User: The target is the HTH gntR-type domain-containing protein from Actinocatenispora.

Target sequence: MEISGDVPRYKYEQAADVIEARIESGEWPVRLPGEIELSRDLGVGRNTLRHALRLLADRGVVKILPGVAVYVVKSADRDSDS

Starting minibinder: MSKKERLKEKLEALKDKIDAVLDLMEAIHNLLKMYEKNPNKNSEKVIKILRKMREFLFEIILILIEMYEKVEEELNQ

Structure prediction before any mutation:
């Protein structure tokens, strides 16, 4: 989903938005795919992907665990768990 | 065994535990999706148990992540 406006957006911001939208759709309920698979799926380079993931971590969407996983923080599931 | 070697072993054990808990969380998510599609009297009890397990795992994964981060920080000292 594209954020409108005349302001250019960096590739890592676009990648972050795509990843977040897929998380919200339930594609990855717990953790993201590995870096190689995700980079290929999004069509972005490794540095762009890492930048996007840092942005998502800053937003509180994911938690990056080097050498383990990128954990998906459960805001949607927390809302559904009453 | 040196302190650094012991911390590296602890870090690897924490990685394995976190990975296992994440696998379990994915399994519980999939089971909940399946049962919530076709609820009946028997599945309502299972759904309640799975939701409690999910809540418990949310707490455990945060504790494990915090432990992982502390060990990683100590290794970088």
């Amino acid at each position: 989903m594209e954020i409108s406006g005349d302001v250019p957006r960096y590739k890592y911001e676009q990648a972050a938005d795509v990843i977040e939208a897929r998380i919200e759709s339930g594609e990855w309920p717990v953790r993201l795919p590995g870096e190689i698979e995700l980079s290929r799926d999004l069509g972005v380079g490794r540095n762009t992907l890492r930048h996007a993931l840092r942005l998502l971590a800053d937003r509180g969407v994911v938690k990056i665990l080097p050498g383990v996983a990128v954990y998906v923080v459960k805001s949607a599931d927390r809302d559904s768990d009453s | 065994m040196s302190k650094k070697e012991r911390l590296k072993e602890k870090l690897e054990a924490l990685k394995d535990k976190i990975d296992a808990v994440l696998d379990l969380m994915e399994a519980i998510h999939n089971l909940l999706k399946m049962y919530e599609k076709n609820p009946n009297k028997n599945s309502e009890k299972v759904i309640k148990i799975l939701r409690k397990m999910r809540e418990f795992l949310f707490e455990i994964i945060l504790i494990l992540i915090e432990m992982y981060e502390k060990v990683e920080e100590e290794l970088n000292q």

All structures and binding outcomes here are computed predictions, not laboratory measurements.

What does F58→Y do to the binder's affinity for the target?

Reply: It raises the predicted affinity, so this becomes the working design. Position 58, on the binder's second helix, rests against the target's K74 with either ring. Tyrosine adds a hydroxyl that may suit these polar surroundings, but no new contact appears to explain the gain.

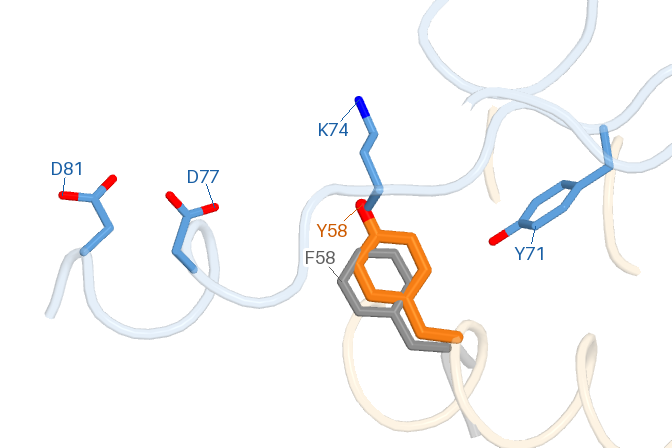
F58→Y near the target's Y71, K74 and D77, with the old side chain gray, the new one orange and target residues blue. The close-ups each come from a single predicted structure, whose polar contacts are dashed; only those that persist from model to model count as bonds in the text.

User: Should a design with E26→Y and E72→D bind worse than the working design?

Reply: Yes, it is predicted to bind far worse, and the model cannot place it reliably on the target. The binder's E26, on the first helix, lies against the target's V30 and forms a salt bridge with R31, while its E72, on the second, only grazes the target's P66. Losing the charge at 26 is a plausible cause, though the two mutations cannot be separated.

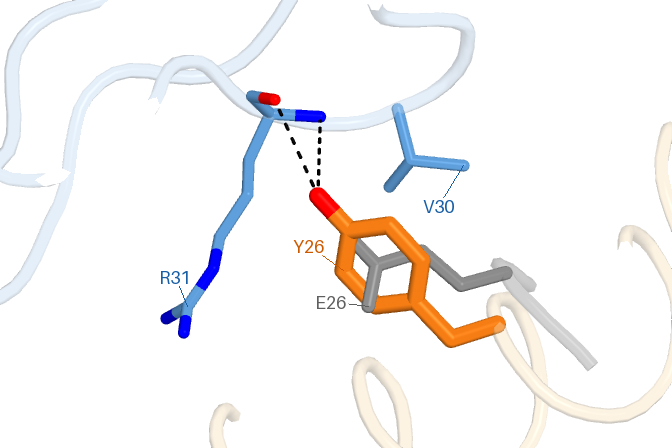
E26→Y beside the target's V30 and R31.

User: Should I expect L22→F with I65→Q to boost binding?

Reply: No, expect a decline. On the first helix, the binder's position 22 keeps the target's V30 and R31 but trades Y71 for A69. On the second, I65 lies against the target's K63, L65 and Y71, whereas the polar glutamine touches V68 and hydrogen bonds to the P66 backbone.

The binder shifts: its Y58 moves from the target's K74 to Y71, its K15 leaves V68, and its E26 loses the salt bridge to R31. Either mutation could be unsettling the fit.

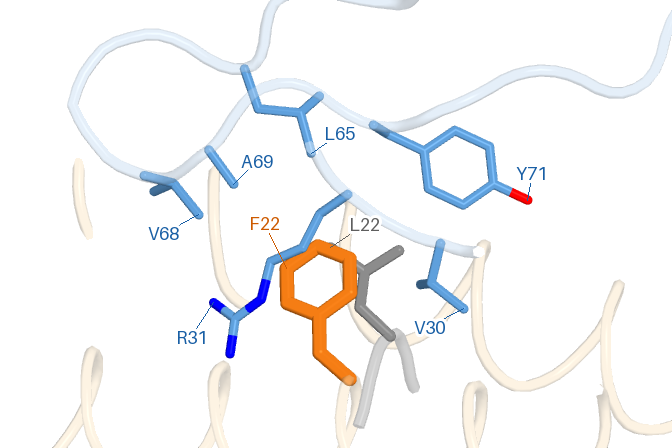
L22→F among the target's V30, R31, A69 and Y71.

User: How do M25→I and E69→H together affect affinity?

Reply: They lower the predicted affinity sharply, leaving no dependable bound structure. The binder's M25, on the first helix, reaches the target's V30 and Y71, and its E69, on the second, pairs with the target's K63. Isoleucine is shorter and stiffer than methionine, and histidine lacks the negative charge, but which matters more is unclear.

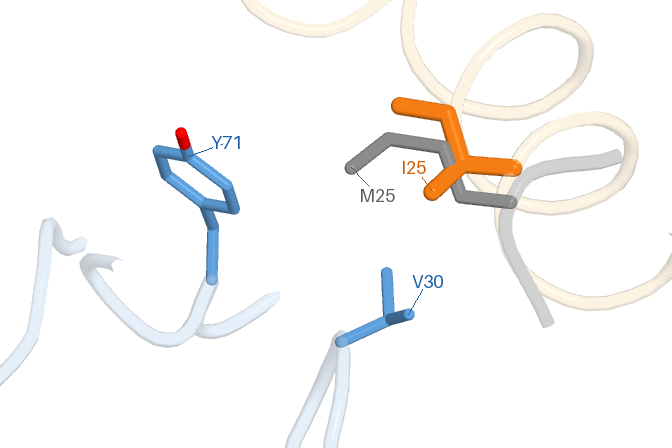
M25→I near the target's V30 and Y71.

User: Would Y68→W with E72→Y bind worse than the working design?

Reply: No, it should bind better by the prediction, and both mutations carry forward. Near the end of the binder's second helix, Y68 touches the target's L65 and V68 and hydrogen bonds to the P66 backbone. Tryptophan gives up that bond but covers all three residues, and the binder's Y72 settles against P66, which glutamate only brushed.

The binder's I18 also gains the target's L65, while its E69 loses the salt bridge to K63. Broad rings probably suit this nonpolar patch, though neither mutation can be credited alone.

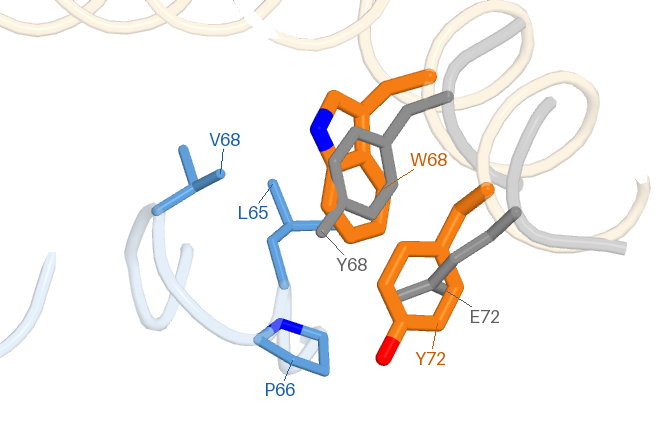
Y68→W and E72→Y around the target's L65, P66 and V68.

User: Is I61→H likely to strengthen binding?

Reply: No, expect a steep decline, with no trustworthy placement of the binder. Its I61, on the second helix, sits against the target's Y71. A polar ring apparently fits poorly there among this design's neighboring side chains.

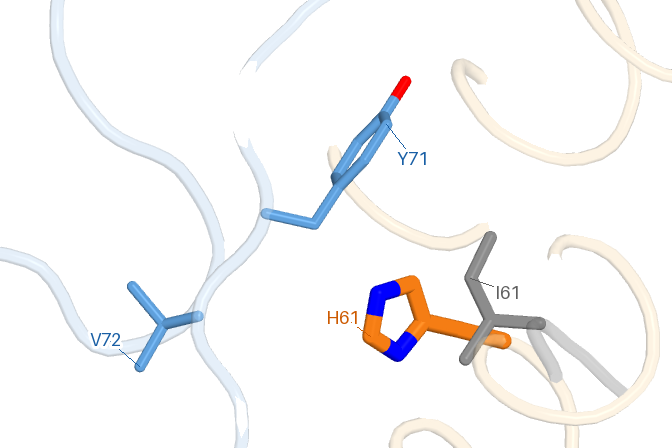
I61→H near the target's Y71 and V72.

User: What happens to affinity with L22→I and I61→V?

Reply: Predicted affinity falls a long way, and the model finds no convincing complex. The binder's L22 and I61 both touch the target's Y71, with L22 also meeting V30 and R31. Both replacements stay hydrophobic, but one moves a branch and the other shortens the side chain, so shape may be the problem at either site.

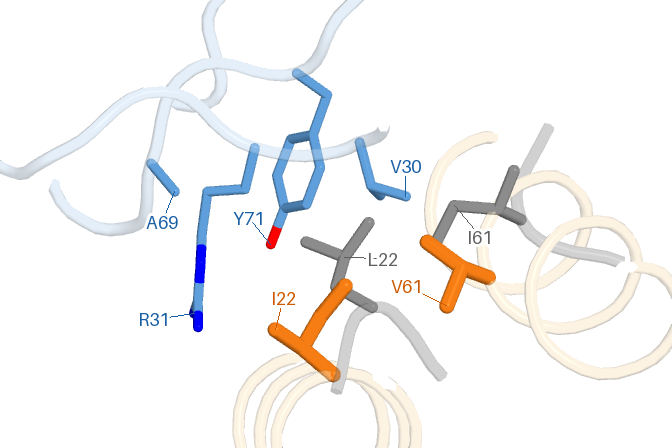
L22→I and I61→V with the target's V30, R31, A69 and Y71.

User: For deciding what to keep, should E26→K with I65→V bind worse than the working design?

Reply: Yes, far worse in the prediction, and its position on the target is uncertain. Lysine puts a positive charge where the binder's E26 pairs with the target's R31. Valine trims the side chain that spans the target's K63, L65 and Y71. Repulsion, lost packing or both could be responsible.

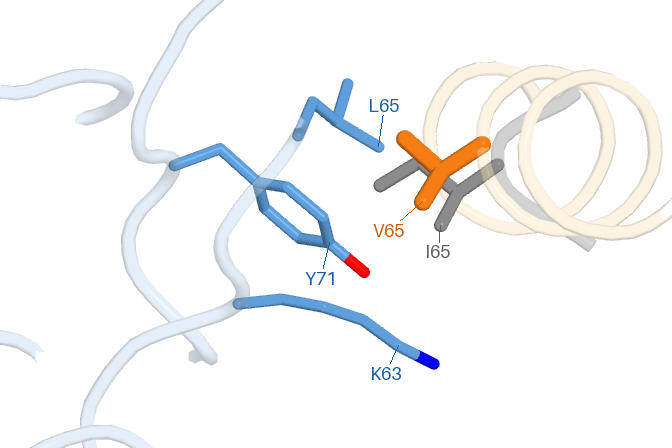
I65→V facing the target's K63, L65 and Y71.

User: Should I expect a boost from L22→A with L62→M?

Reply: Yes, a boost is predicted, and this becomes the working design. The binder's A22 keeps only the target's R31, giving up V30 and Y71. On the second helix, L62 hardly reaches the target's Y71, whereas methionine lies along K63.

Elsewhere, the binder's I18 moves from the target's L65 to Y71, and its Y58 gains contact with D77 and a hydrogen bond to the K74 backbone. The smaller alanine may let the helices settle differently, but methionine's new contact could matter as much.

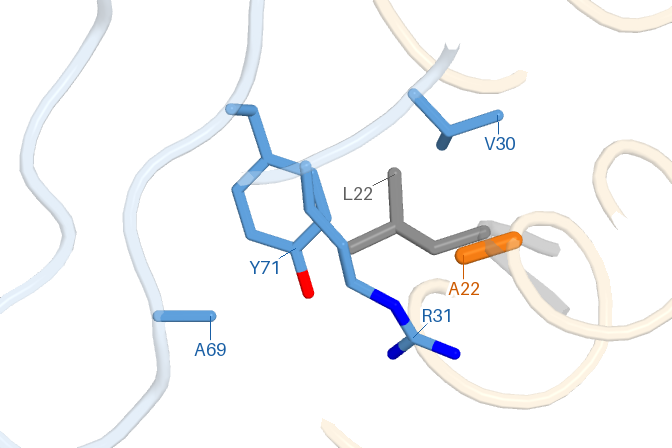
L22→A among the target's V30, R31, A69 and Y71.

User: What does K15→H do to affinity?

Reply: Nothing meaningful; predicted affinity holds steady, and the working design keeps lysine. Either residue on the binder's first helix touches the target's V68, which suggests that this contact does not need a full positive charge.

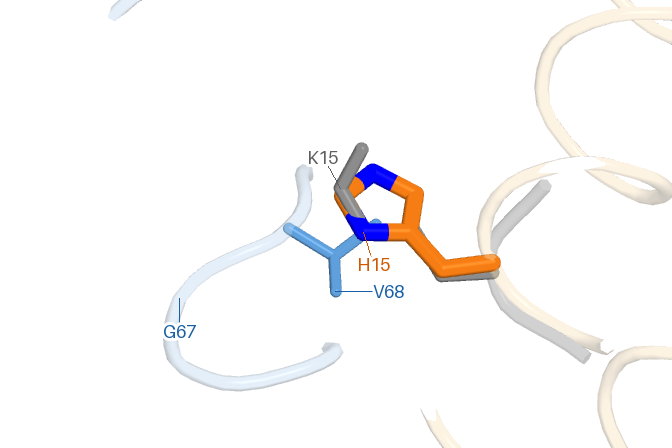
K15→H next to the target's G67 and V68.

User: Would E44→K with I61→H bind worse than the working design?

Reply: No, it is predicted to bind about the same, and neither mutation is kept. Position 44, on the binder's second helix, makes no lasting target contact with either charge. Its H61 meets the target's Y71 as isoleucine does, although its A22 loses touch with R31.

Earlier, I61→H alone caused a steep predicted loss. The intervening L22→A and L62→M may have made room for the ring, though a contribution from E44→K cannot be excluded.

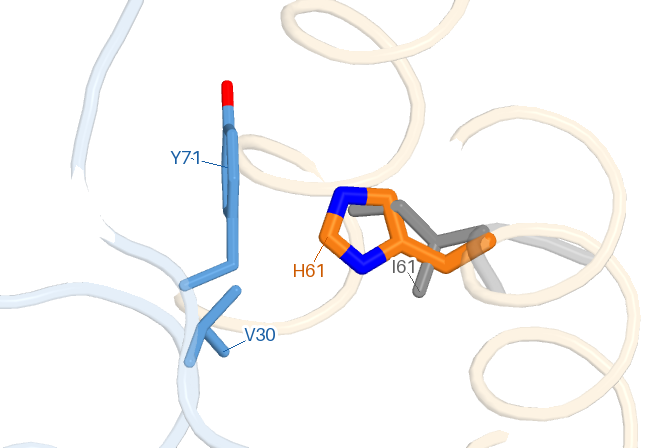
I61→H near the target's V30 and Y71.

User: Should E69→I improve binding?

Reply: No, expect no change, so glutamate stays. In the current working design, the binder's E69 again forms a salt bridge with the target's K63. Isoleucine exchanges this for a nonpolar contact with the target's L65, and the two seem to be worth about the same.

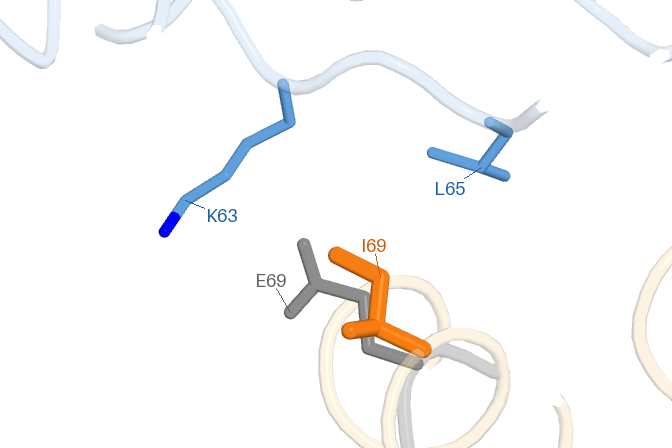
E69→I beside the target's K63 and L65.

User: What is the effect of M25→A with I61→H?

Reply: It lowers the predicted affinity. The binder's M25 rests on the target's V30, which alanine scarcely reaches, while H61 maintains the contact with Y71. The binder's A22 loses the target's R31 and its Y58 loses the bond to the K74 backbone, although its M62 gains V73 and its E69 leans against K63.

Since histidine is tolerated alongside E44→K, the shortened side chain at 25 is the likelier cause.

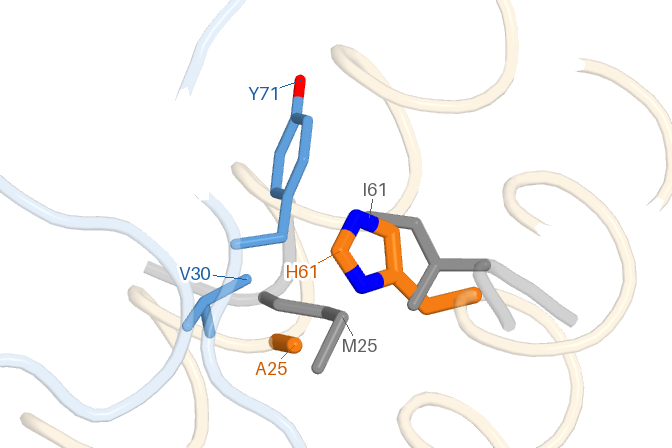
I61→H and M25→A with the target's V30 and Y71.

User: Should R51→K with I61→H bind worse than the working design?

Reply: No, predicted binding is about the same, and the working design is unchanged. Neither arginine nor lysine at 51, on the binder's second helix, engages the target consistently. Its H61 again touches the target's Y71, and its A22 again loses R31. This supports the idea that histidine is acceptable in this background, without being an advantage.

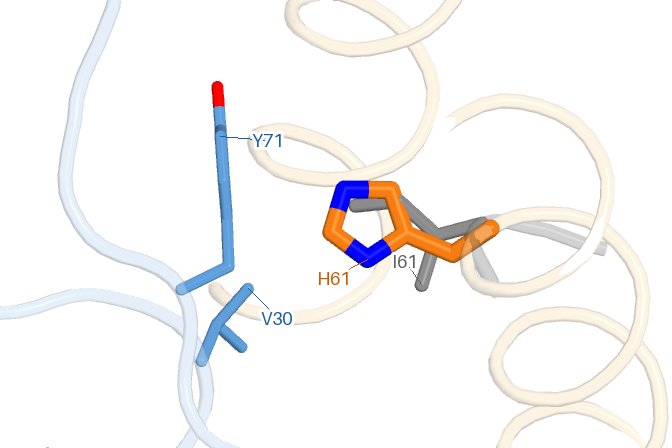
I61→H alongside the target's V30 and Y71.

User: Can I expect tighter binding from I18→K?

Reply: No, expect a large decline. The binder's I18, on the first helix, sits against the target's Y71. Lysine touches both Y71 and the target's L65, but it brings a charge into a hydrophobic patch. The cost of shedding water around that charge probably outweighs the added contact.

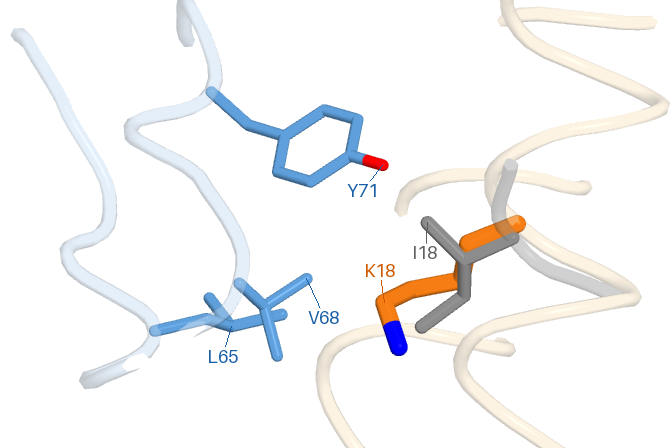
I18→K among the target's L65, V68 and Y71.

User: What do K15→L and A22→E do to affinity?

Reply: They greatly lower the predicted affinity. The binder's L15 keeps the contact with the target's V68. Its E22, where alanine merely touches the target's R31, forms a salt bridge with that arginine and both touches and hydrogen bonds to Y71. Its Y58 also gains a bond to the target's V72 backbone.

However, the binder's D19 and D23 lose their salt bridges to R31, and its E26 comes away from V30. The added acid seems to compete with those already serving R31, though K15→L may contribute.

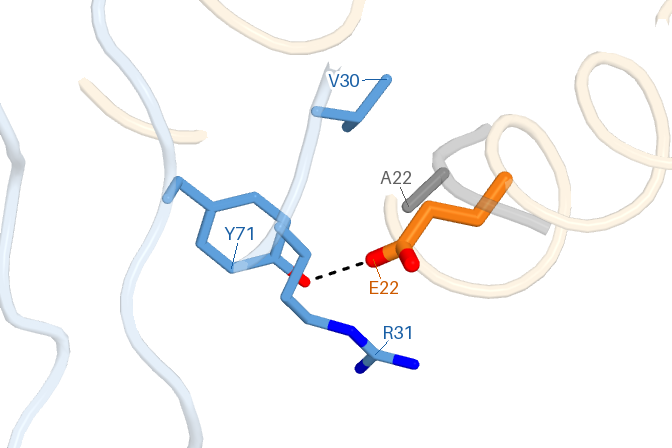
A22→E near the target's V30, R31 and Y71.

User: Which design is best overall, and what does this target want from a binder?

Reply: The best carries L22→A, F58→Y, L62→M, Y68→W and E72→Y. It is predicted to bind far better than the starting design, with a confidently modelled interface.

Its sequence: MSKKERLKEKLEALKDKIDAVADLMEAIHNLLKMYEKNPNKNSEKVIKILRKMREFLYEIIMILIEMWEKVYEELNQ

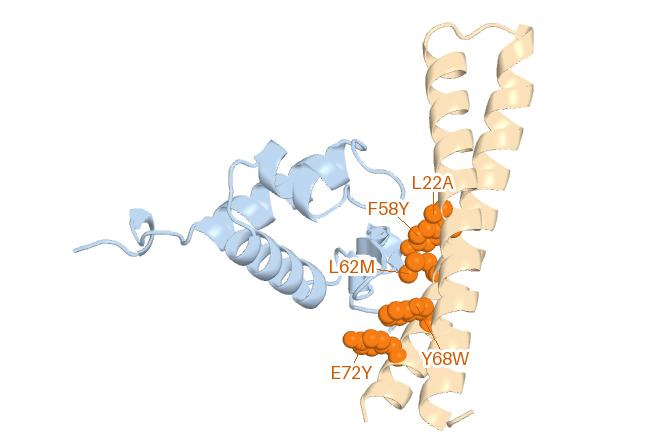
The whole final complex, with the target pale blue, the binder pale orange and side chains that differ from the start as orange spheres.

The predictions favor a hydrophobic center, with the binder's I18, I61 and I65 against the target's Y71, and I65 also covering K63 and L65. On the first helix, they favor acidic D19, D23 and E26 around the target's R31 and a long nonpolar M25 against V30, while the binder's H29 rests on the target's P29.

On the second helix, they favor tyrosine at 58, which in the final model hydrogen bonds to the target's D77 and K74 backbone. The aromatic pair W68 and Y72 suits the target's patch of L65, P66 and V68. Methionine at 62, along the target's K63, is favored together with a small residue at 22.

There is some latitude: the binder accepts histidine at 15, isoleucine at 69 and, in the final background, histidine at 61. The clearest thing to avoid is a positive charge at 18. On the weaker evidence of paired mutations, the predictions also discourage replacing E26, shortening M25 or I65, and putting a bulky or acidic residue at 22.